Engineer: The target is bacterial ribosome-binding factor A: MSEPSSVILNKRIKFALLKPVTKEEFIEKIVEFINGIANFLSDNGCEKIGHINFIATTDGEDYLQINITECDESPKVKDLLRKKFSKINAILNVIEFGVKKEYIDNKINEEIENIKAYFNLDNKT

The starting minibinder is: SFRAIFKALSESERREFYERLPDRFLRMGLVSEEEVEEAIKDVLKEAFPDQPEIQRMVDEVFQ

Predicted structure:
Amino acid sequence: MSEPSSVILNKRIKFALLKPVTKEEFIEKIVEFINGIANFLSDNGCEKIGHINFIATTDGEDYLQINITECDESPKVKDLLRKKFSKINAILNVIEFGVKKEYIDNKINEEIENIKAYFNLDNKT
Amino acid sequence: SFRAIFKALSESERREFYERLPDRFLRMGLVSEEEVEEAIKDVLKEAFPDQPEIQRMVDEVFQ
């Protein structure tokens, strides 16, 4: 209880896109999403230790995995996605030290809604 | 806390751990915080089998 310890957060994210998206567009936006989370942690007292892991799959064996760790200056991207797709199931795992779980959870939810809005465009009318 | 375990690892050992963890997460499909903790435990034990102090720390933290 008194230990200012690790935060482990897991999120399941479903993207049901209104139109097919190229993998290049998707990866660009996911990288922005991941960097936004990392910057938030750094700005709010997170120590350097941690891991942000993003895994997205389509209906086949295609996948995208993006990782940031304390050992890397930039996201590492493993892209095995097909060229176009419209349905993606994703999992986000965050391991961080120093930022309260409620704060990072709120930030993540906010960023998820931003990226969904970007790809759907009709959720704001 | 497993924060203490990570502090005890050298930089190269932390790199080894972080290189293994993505494959584990990919296979498990992850559903809960507890399952993430179990995955962390398993990967630490697999990565450092010849380091009894790390093994002991992992066993103590994840009892």

Analyst: All structures and binding effects here come from predictions of the complex, not from measurements.

Engineer: The first trial changes the binder with R15→D in helix 2, plus E33→R and I40→M in helix 3. What happens?

Analyst: The set is predicted to diminish binding greatly. Originally E33 forms a salt bridge with target K101, and I40 rests against target I95. The variant cannot be placed reliably on the target, so no single change can be blamed.

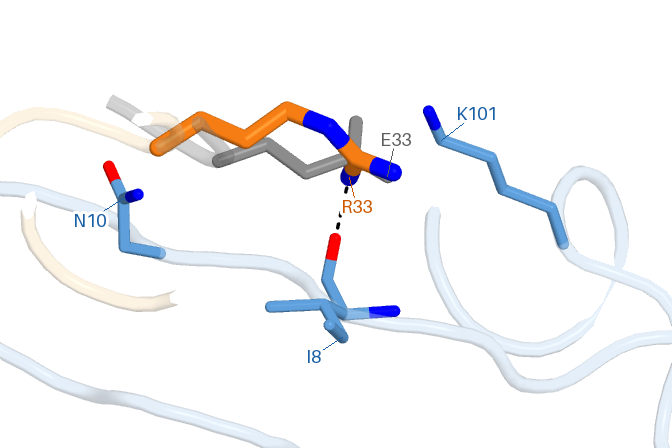
Binder E33→R is shown with the old side chain gray, the new one orange, and target I8, N10 and K101 blue. In every panel, a dashed line is a polar contact in that particular model; the discussion ignores those that don't recur across predictions.

Engineer: What about P22→D in helix 2?

Analyst: It is predicted to boost binding and becomes the baseline. Aspartate keeps proline's contacts with target H51, Q65 and N67 and adds hydrogen bonds to H51 and N53. A carboxylate probably suits this polar patch better than proline's nonpolar ring, although binder K7 loses its salt bridge to target E47.

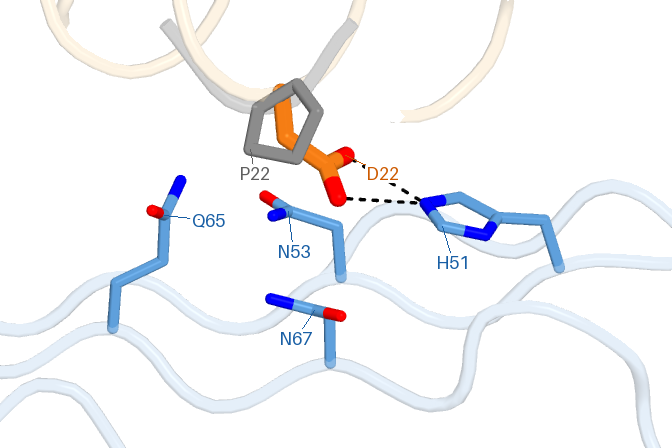
Binder P22→D appears beside target H51, N53, Q65 and N67.

Engineer: With D22 in place, how does E33→Q fare?

Analyst: It is computed to be neutral, so E33 stays. Glutamine trades the salt bridge with target K101 for hydrogen bonds to the backbone of target I8 and N10, apparently an even exchange.

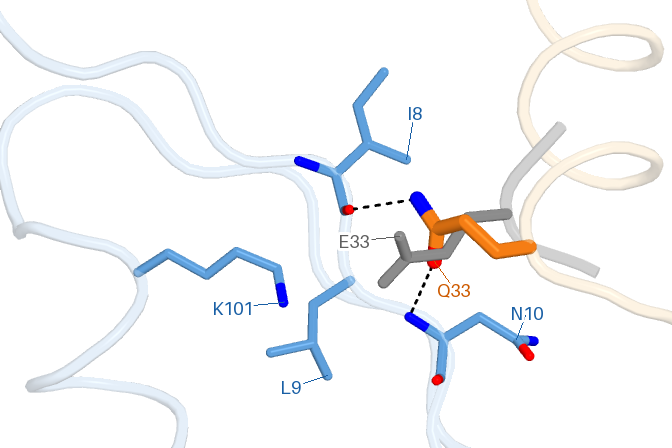
Binder E33→Q is drawn with target I8, N10 and K101.

Engineer: And R3→Y in helix 1?

Analyst: Predicted binding hardly moves, and R3 stays. Arginine lies against target F97 and pairs with the charge of target E47. Tyrosine loses that salt bridge but touches both residues and reaches target E3, P4 and I49, which may compensate.

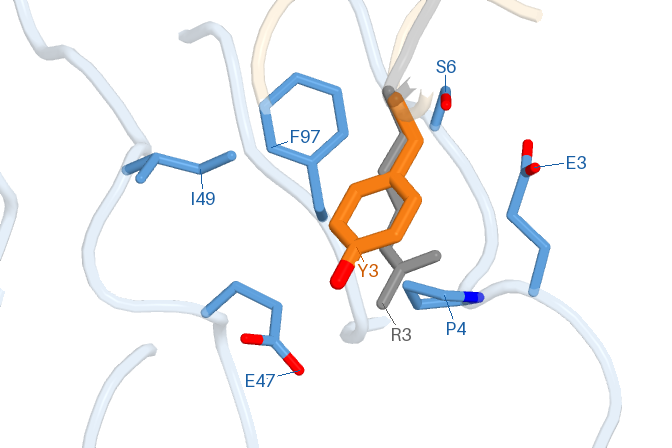
Binder R3→Y is shown among target E3, P4, E47, I49 and F97.

Engineer: What do D22→Y, the loop change V31→D and V36→W in helix 3 do together?

Analyst: They are computed to be strongly unfavorable. D31 gains a salt bridge to target R12, and residue 36 switches from target N10 to N93, but Y22 lacks the hydrogen bonds to target H51 and N53. That loss is a plausible cause, though it is not isolated.

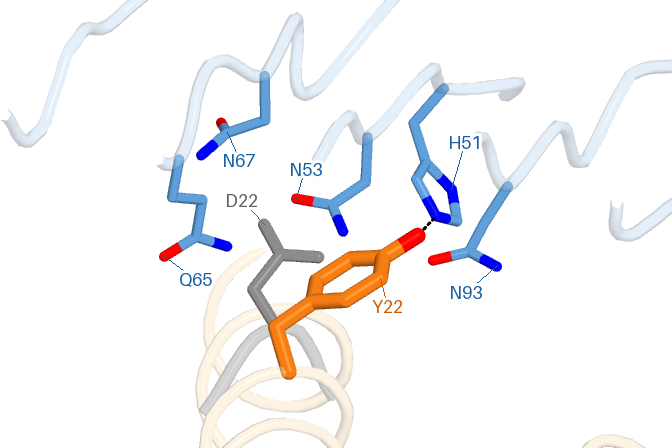
Binder D22→Y appears with target H51, N53, Q65 and N67.

Engineer: How about F25→L in helix 2?

Analyst: The computed effect is negligible, leaving the baseline as it is. Leucine still meets target N53 but no longer reaches N93, suggesting the aromatic ring is dispensable.

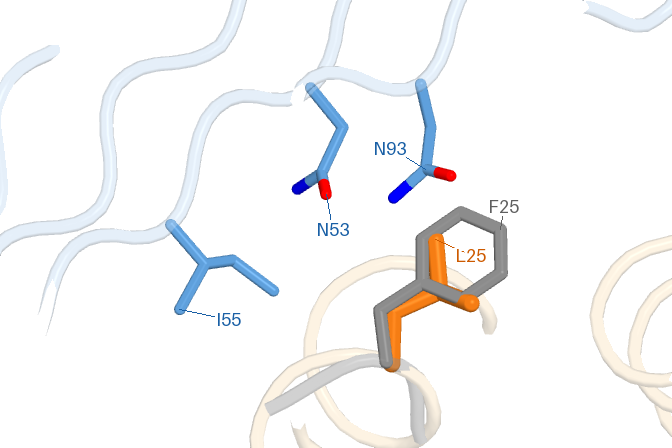
Binder F25→L is drawn near target N53, I55 and N93.

Engineer: What does E33→Y do?

Analyst: It is predicted to leave binding about the same and is not kept. The salt bridge to target K101 goes, while tyrosine leans on target I8 and a backbone hydrogen bond forms with target N10.

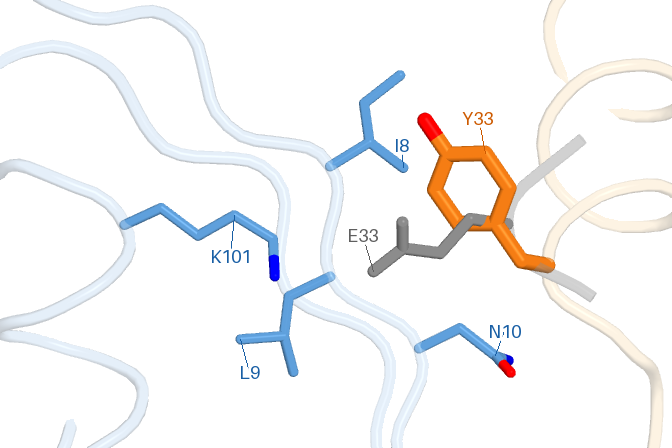
Binder E33→Y is shown beside target I8, N10 and K101.

Engineer: And L30→N, in the loop after helix 2?

Analyst: That is computed to be neutral, so L30 remains. Leucine sits against target I91, whereas asparagine only grazes it. This hydrophobic contact seems to contribute little.

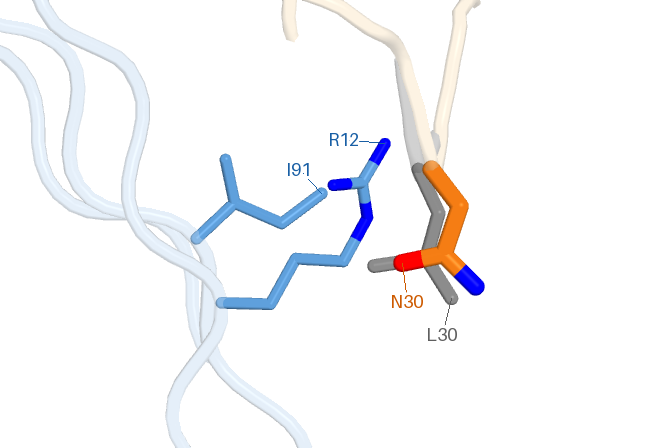
Binder L30→N appears near target R12 and I91.

Engineer: What happens with E33→R alone?

Analyst: Predicted binding is essentially unchanged, as is the baseline. Arginine gives up the salt bridge with target K101, stays against target N10 and adds a backbone hydrogen bond there. Even charge reversal is tolerated, so it may not explain the first trial, though that variant also lacked D22.

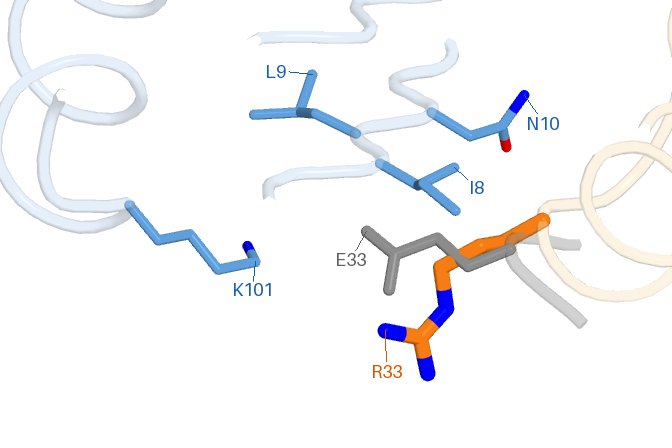
Binder E33→R is drawn with target I8, N10 and K101.

Engineer: How does R3→N compare with the baseline?

Analyst: It is predicted to diminish binding. Asparagine still touches target F97 but loses E47 altogether. Unlike tyrosine, it is probably too small to replace the salt bridge with wider contact.

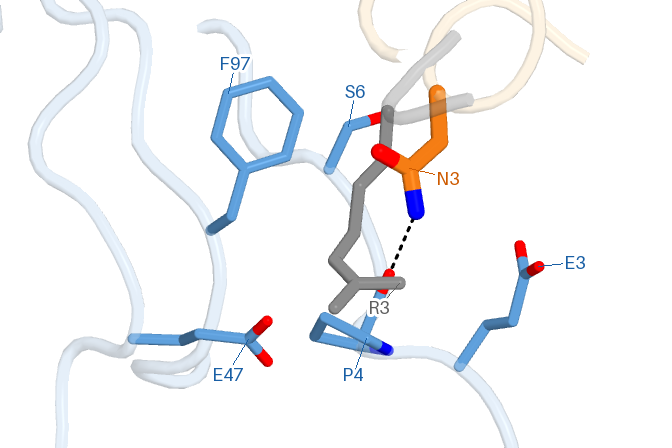
Binder R3→N is shown with target E47 and F97.

Engineer: And F6→L in helix 1?

Analyst: The prediction is neutral, and F6 stays. Leucine preserves the contact with target F97. Elsewhere, binder K7 regains its salt bridge to target E47, while binder I40 leaves target I95.

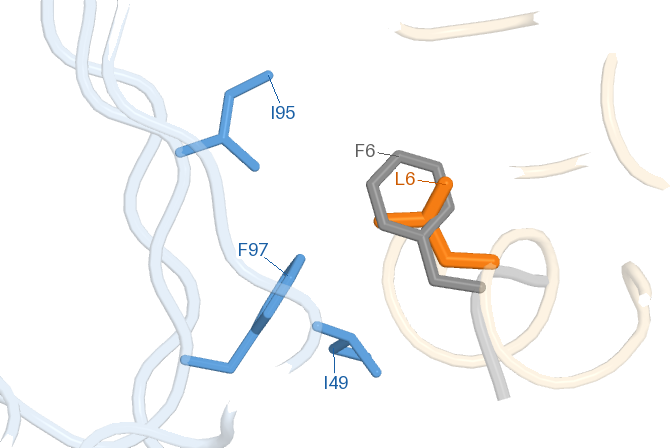
Binder F6→L appears beside target I49, I95 and F97.

Engineer: What about combining F6→W, Y18→Q in helix 2, and L30→A?

Analyst: The combination is computed to be unfavorable. W6 adds contact with target K48, A30 largely lets go of target I91, and residue 18 shifts its hydrogen bond from the backbone of target I49 to that of G50. Binder R14 also loses its salt bridge with target E70. This trial cannot separate those effects.

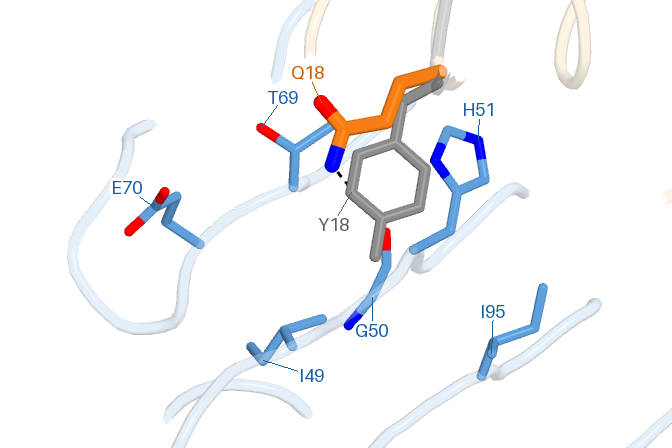
Binder Y18→Q is drawn among target I49, G50, H51 and T69.

Engineer: And Y18→Q by itself?

Analyst: It is predicted to diminish binding sharply. Glutamine still touches target H51 and T69, but its hydrogen bond again moves to G50. Binder F2, R3 and R14 each lose a contact, and R14 approaches the like-charged target K48. The tyrosine ring may therefore help seat both helices.

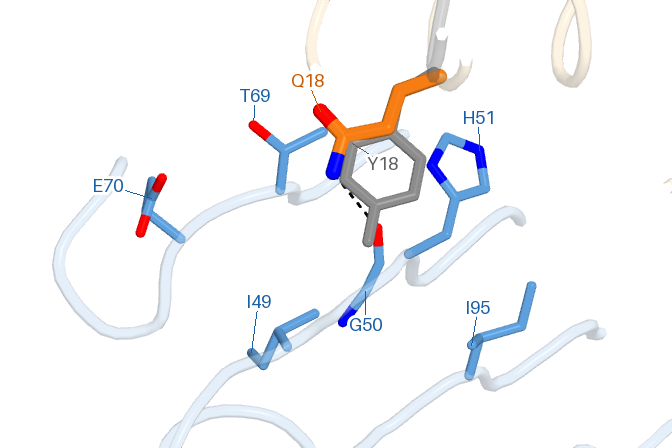
Binder Y18→Q is shown with target I49, G50, H51 and T69.

Engineer: How do R14→V in helix 2, D22→N and the loop change G29→W fare?

Analyst: Together they are computed to be highly unfavorable. Valine loses arginine's contact with target I49 and salt bridge to E70, although binder R15 takes over that pairing. N22 hydrogen-bonds to target H51, N53 and N67, and W29 reaches target T57. Losing R14, removing D22's charge or replacing a flexible glycine could each matter.

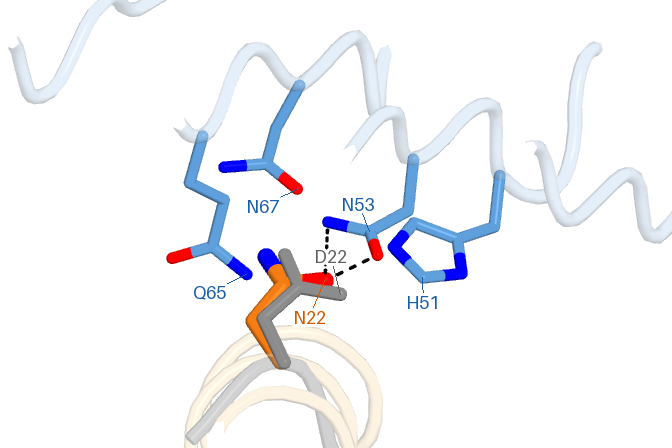
Binder D22→N appears among target H51, N53, Q65 and N67.

Engineer: What does F6→M do?

Analyst: It makes little predicted difference and is not adopted. Methionine only brushes target I49 and F97, so phenylalanine's closer contact with F97 appears optional.

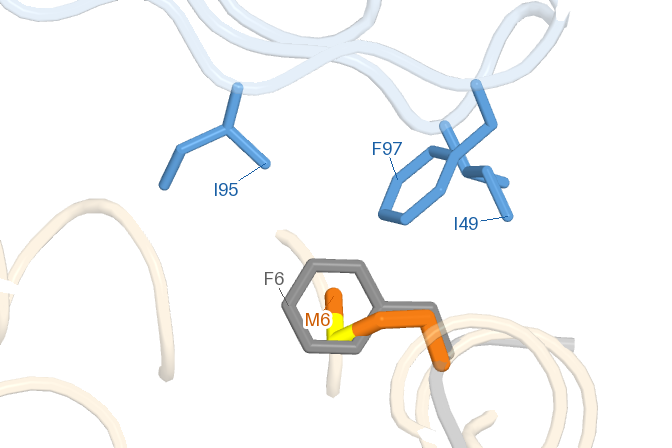
Binder F6→M is drawn near target I49, I95 and F97.

Engineer: What about R3→F, R15→N and D22→H?

Analyst: These are predicted to diminish binding greatly. F3 spreads onto target E3 and P4, but the salt bridges from binder positions 3, 14 and 15 to target E47, E70 and E73 all disappear. H22 hydrogen-bonds to target H51 and N67, no longer to N53. The lost charge pairs may contribute, but no change is isolated.

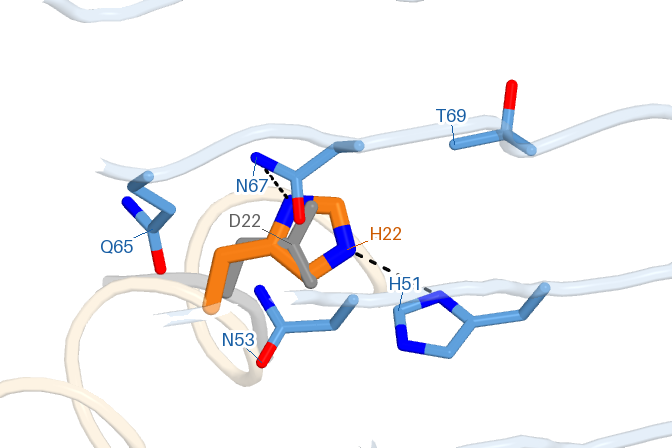
Binder D22→H is shown beside target H51, N53 and N67.

Engineer: And R3→Y with F25→L and the loop change S32→G?

Analyst: This set is predicted to boost binding greatly and becomes the baseline. Y3 trades arginine's salt bridge for contact across target E3, P4, E47, I49 and F97, plus a backbone hydrogen bond to target S6. L25 and G32 make little contact, but binder L26 and L30 now reach target Q65 and I55, respectively. R3→Y and F25→L were each neutral alone. Glycine might let the loop settle differently, or the changes may cooperate; S32→G has no separate test.

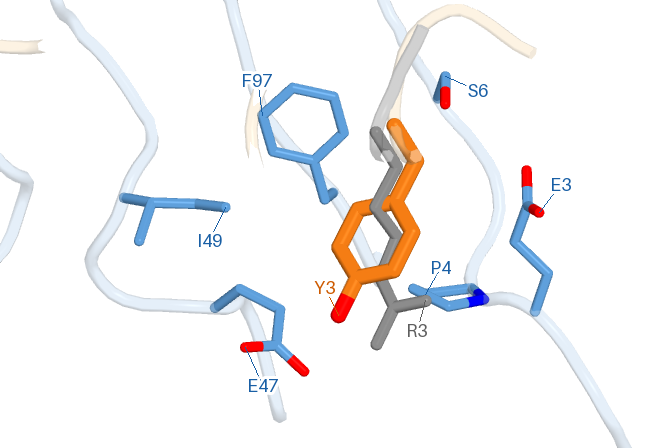
Binder R3→Y appears with target E3, P4, S6, E47, I49 and F97.

Engineer: From that baseline, what do R14→Q, R15→M and L26→K in helix 2 do?

Analyst: They are computed to be unfavorable. The salt bridges to target E70 and E73 vanish. K26 keeps leucine's contacts with target Y63 and Q65 but brings a positive charge near target K78. Poorer charge matching is the likely explanation.

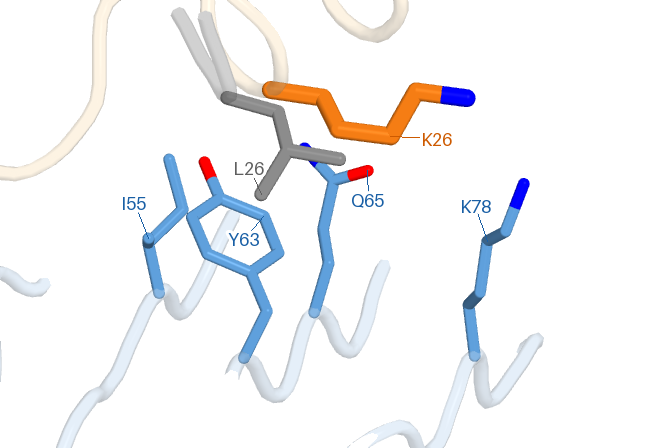
Binder L26→K is drawn beside target Y63, Q65 and K78.

Engineer: Which design ranks best overall?

Analyst: The one carrying R3→Y, P22→D, F25→L and S32→G, which is predicted to bind far better than the start: SFYAIFKALSESERREFYERLDDRLLRMGLVGEEEVEEAIKDVLKEAFPDQPEIQRMVDEVFQ

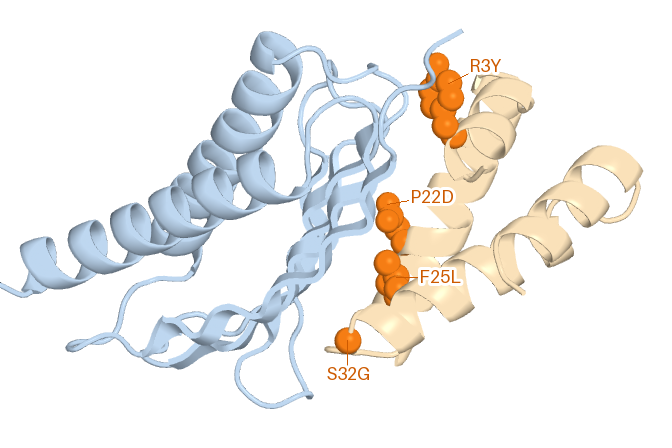
The final complex shows the target in pale blue and the binder in pale orange, with side chains that differ from the start as orange spheres.

Engineer: So what does this target want from a binder?

Analyst: On binder helix 2, the predictions favor tyrosine at 18, against target I49 to H51, and aspartate at 22, hydrogen-bonded to target H51 and N53. Single changes support both. Combined changes suggest keeping arginines at 14 and 15, opposite target E70 and E73, and leucine at 26.

In helix 1, they favor a large side chain at 3 that reaches target E47 and F97. Binder F2, never varied, covers the hydrophobic target residues I8, I95 and F97. Binder positions 6, 25, 30 and 33 tolerate the single changes tried, and Y3, L25 and G32 are favored as a set.

The predictions argue against glutamine at 18 and asparagine at 3 and, less certainly, against replacing D22, removing the helix 2 arginines or placing a positive charge beside target K78.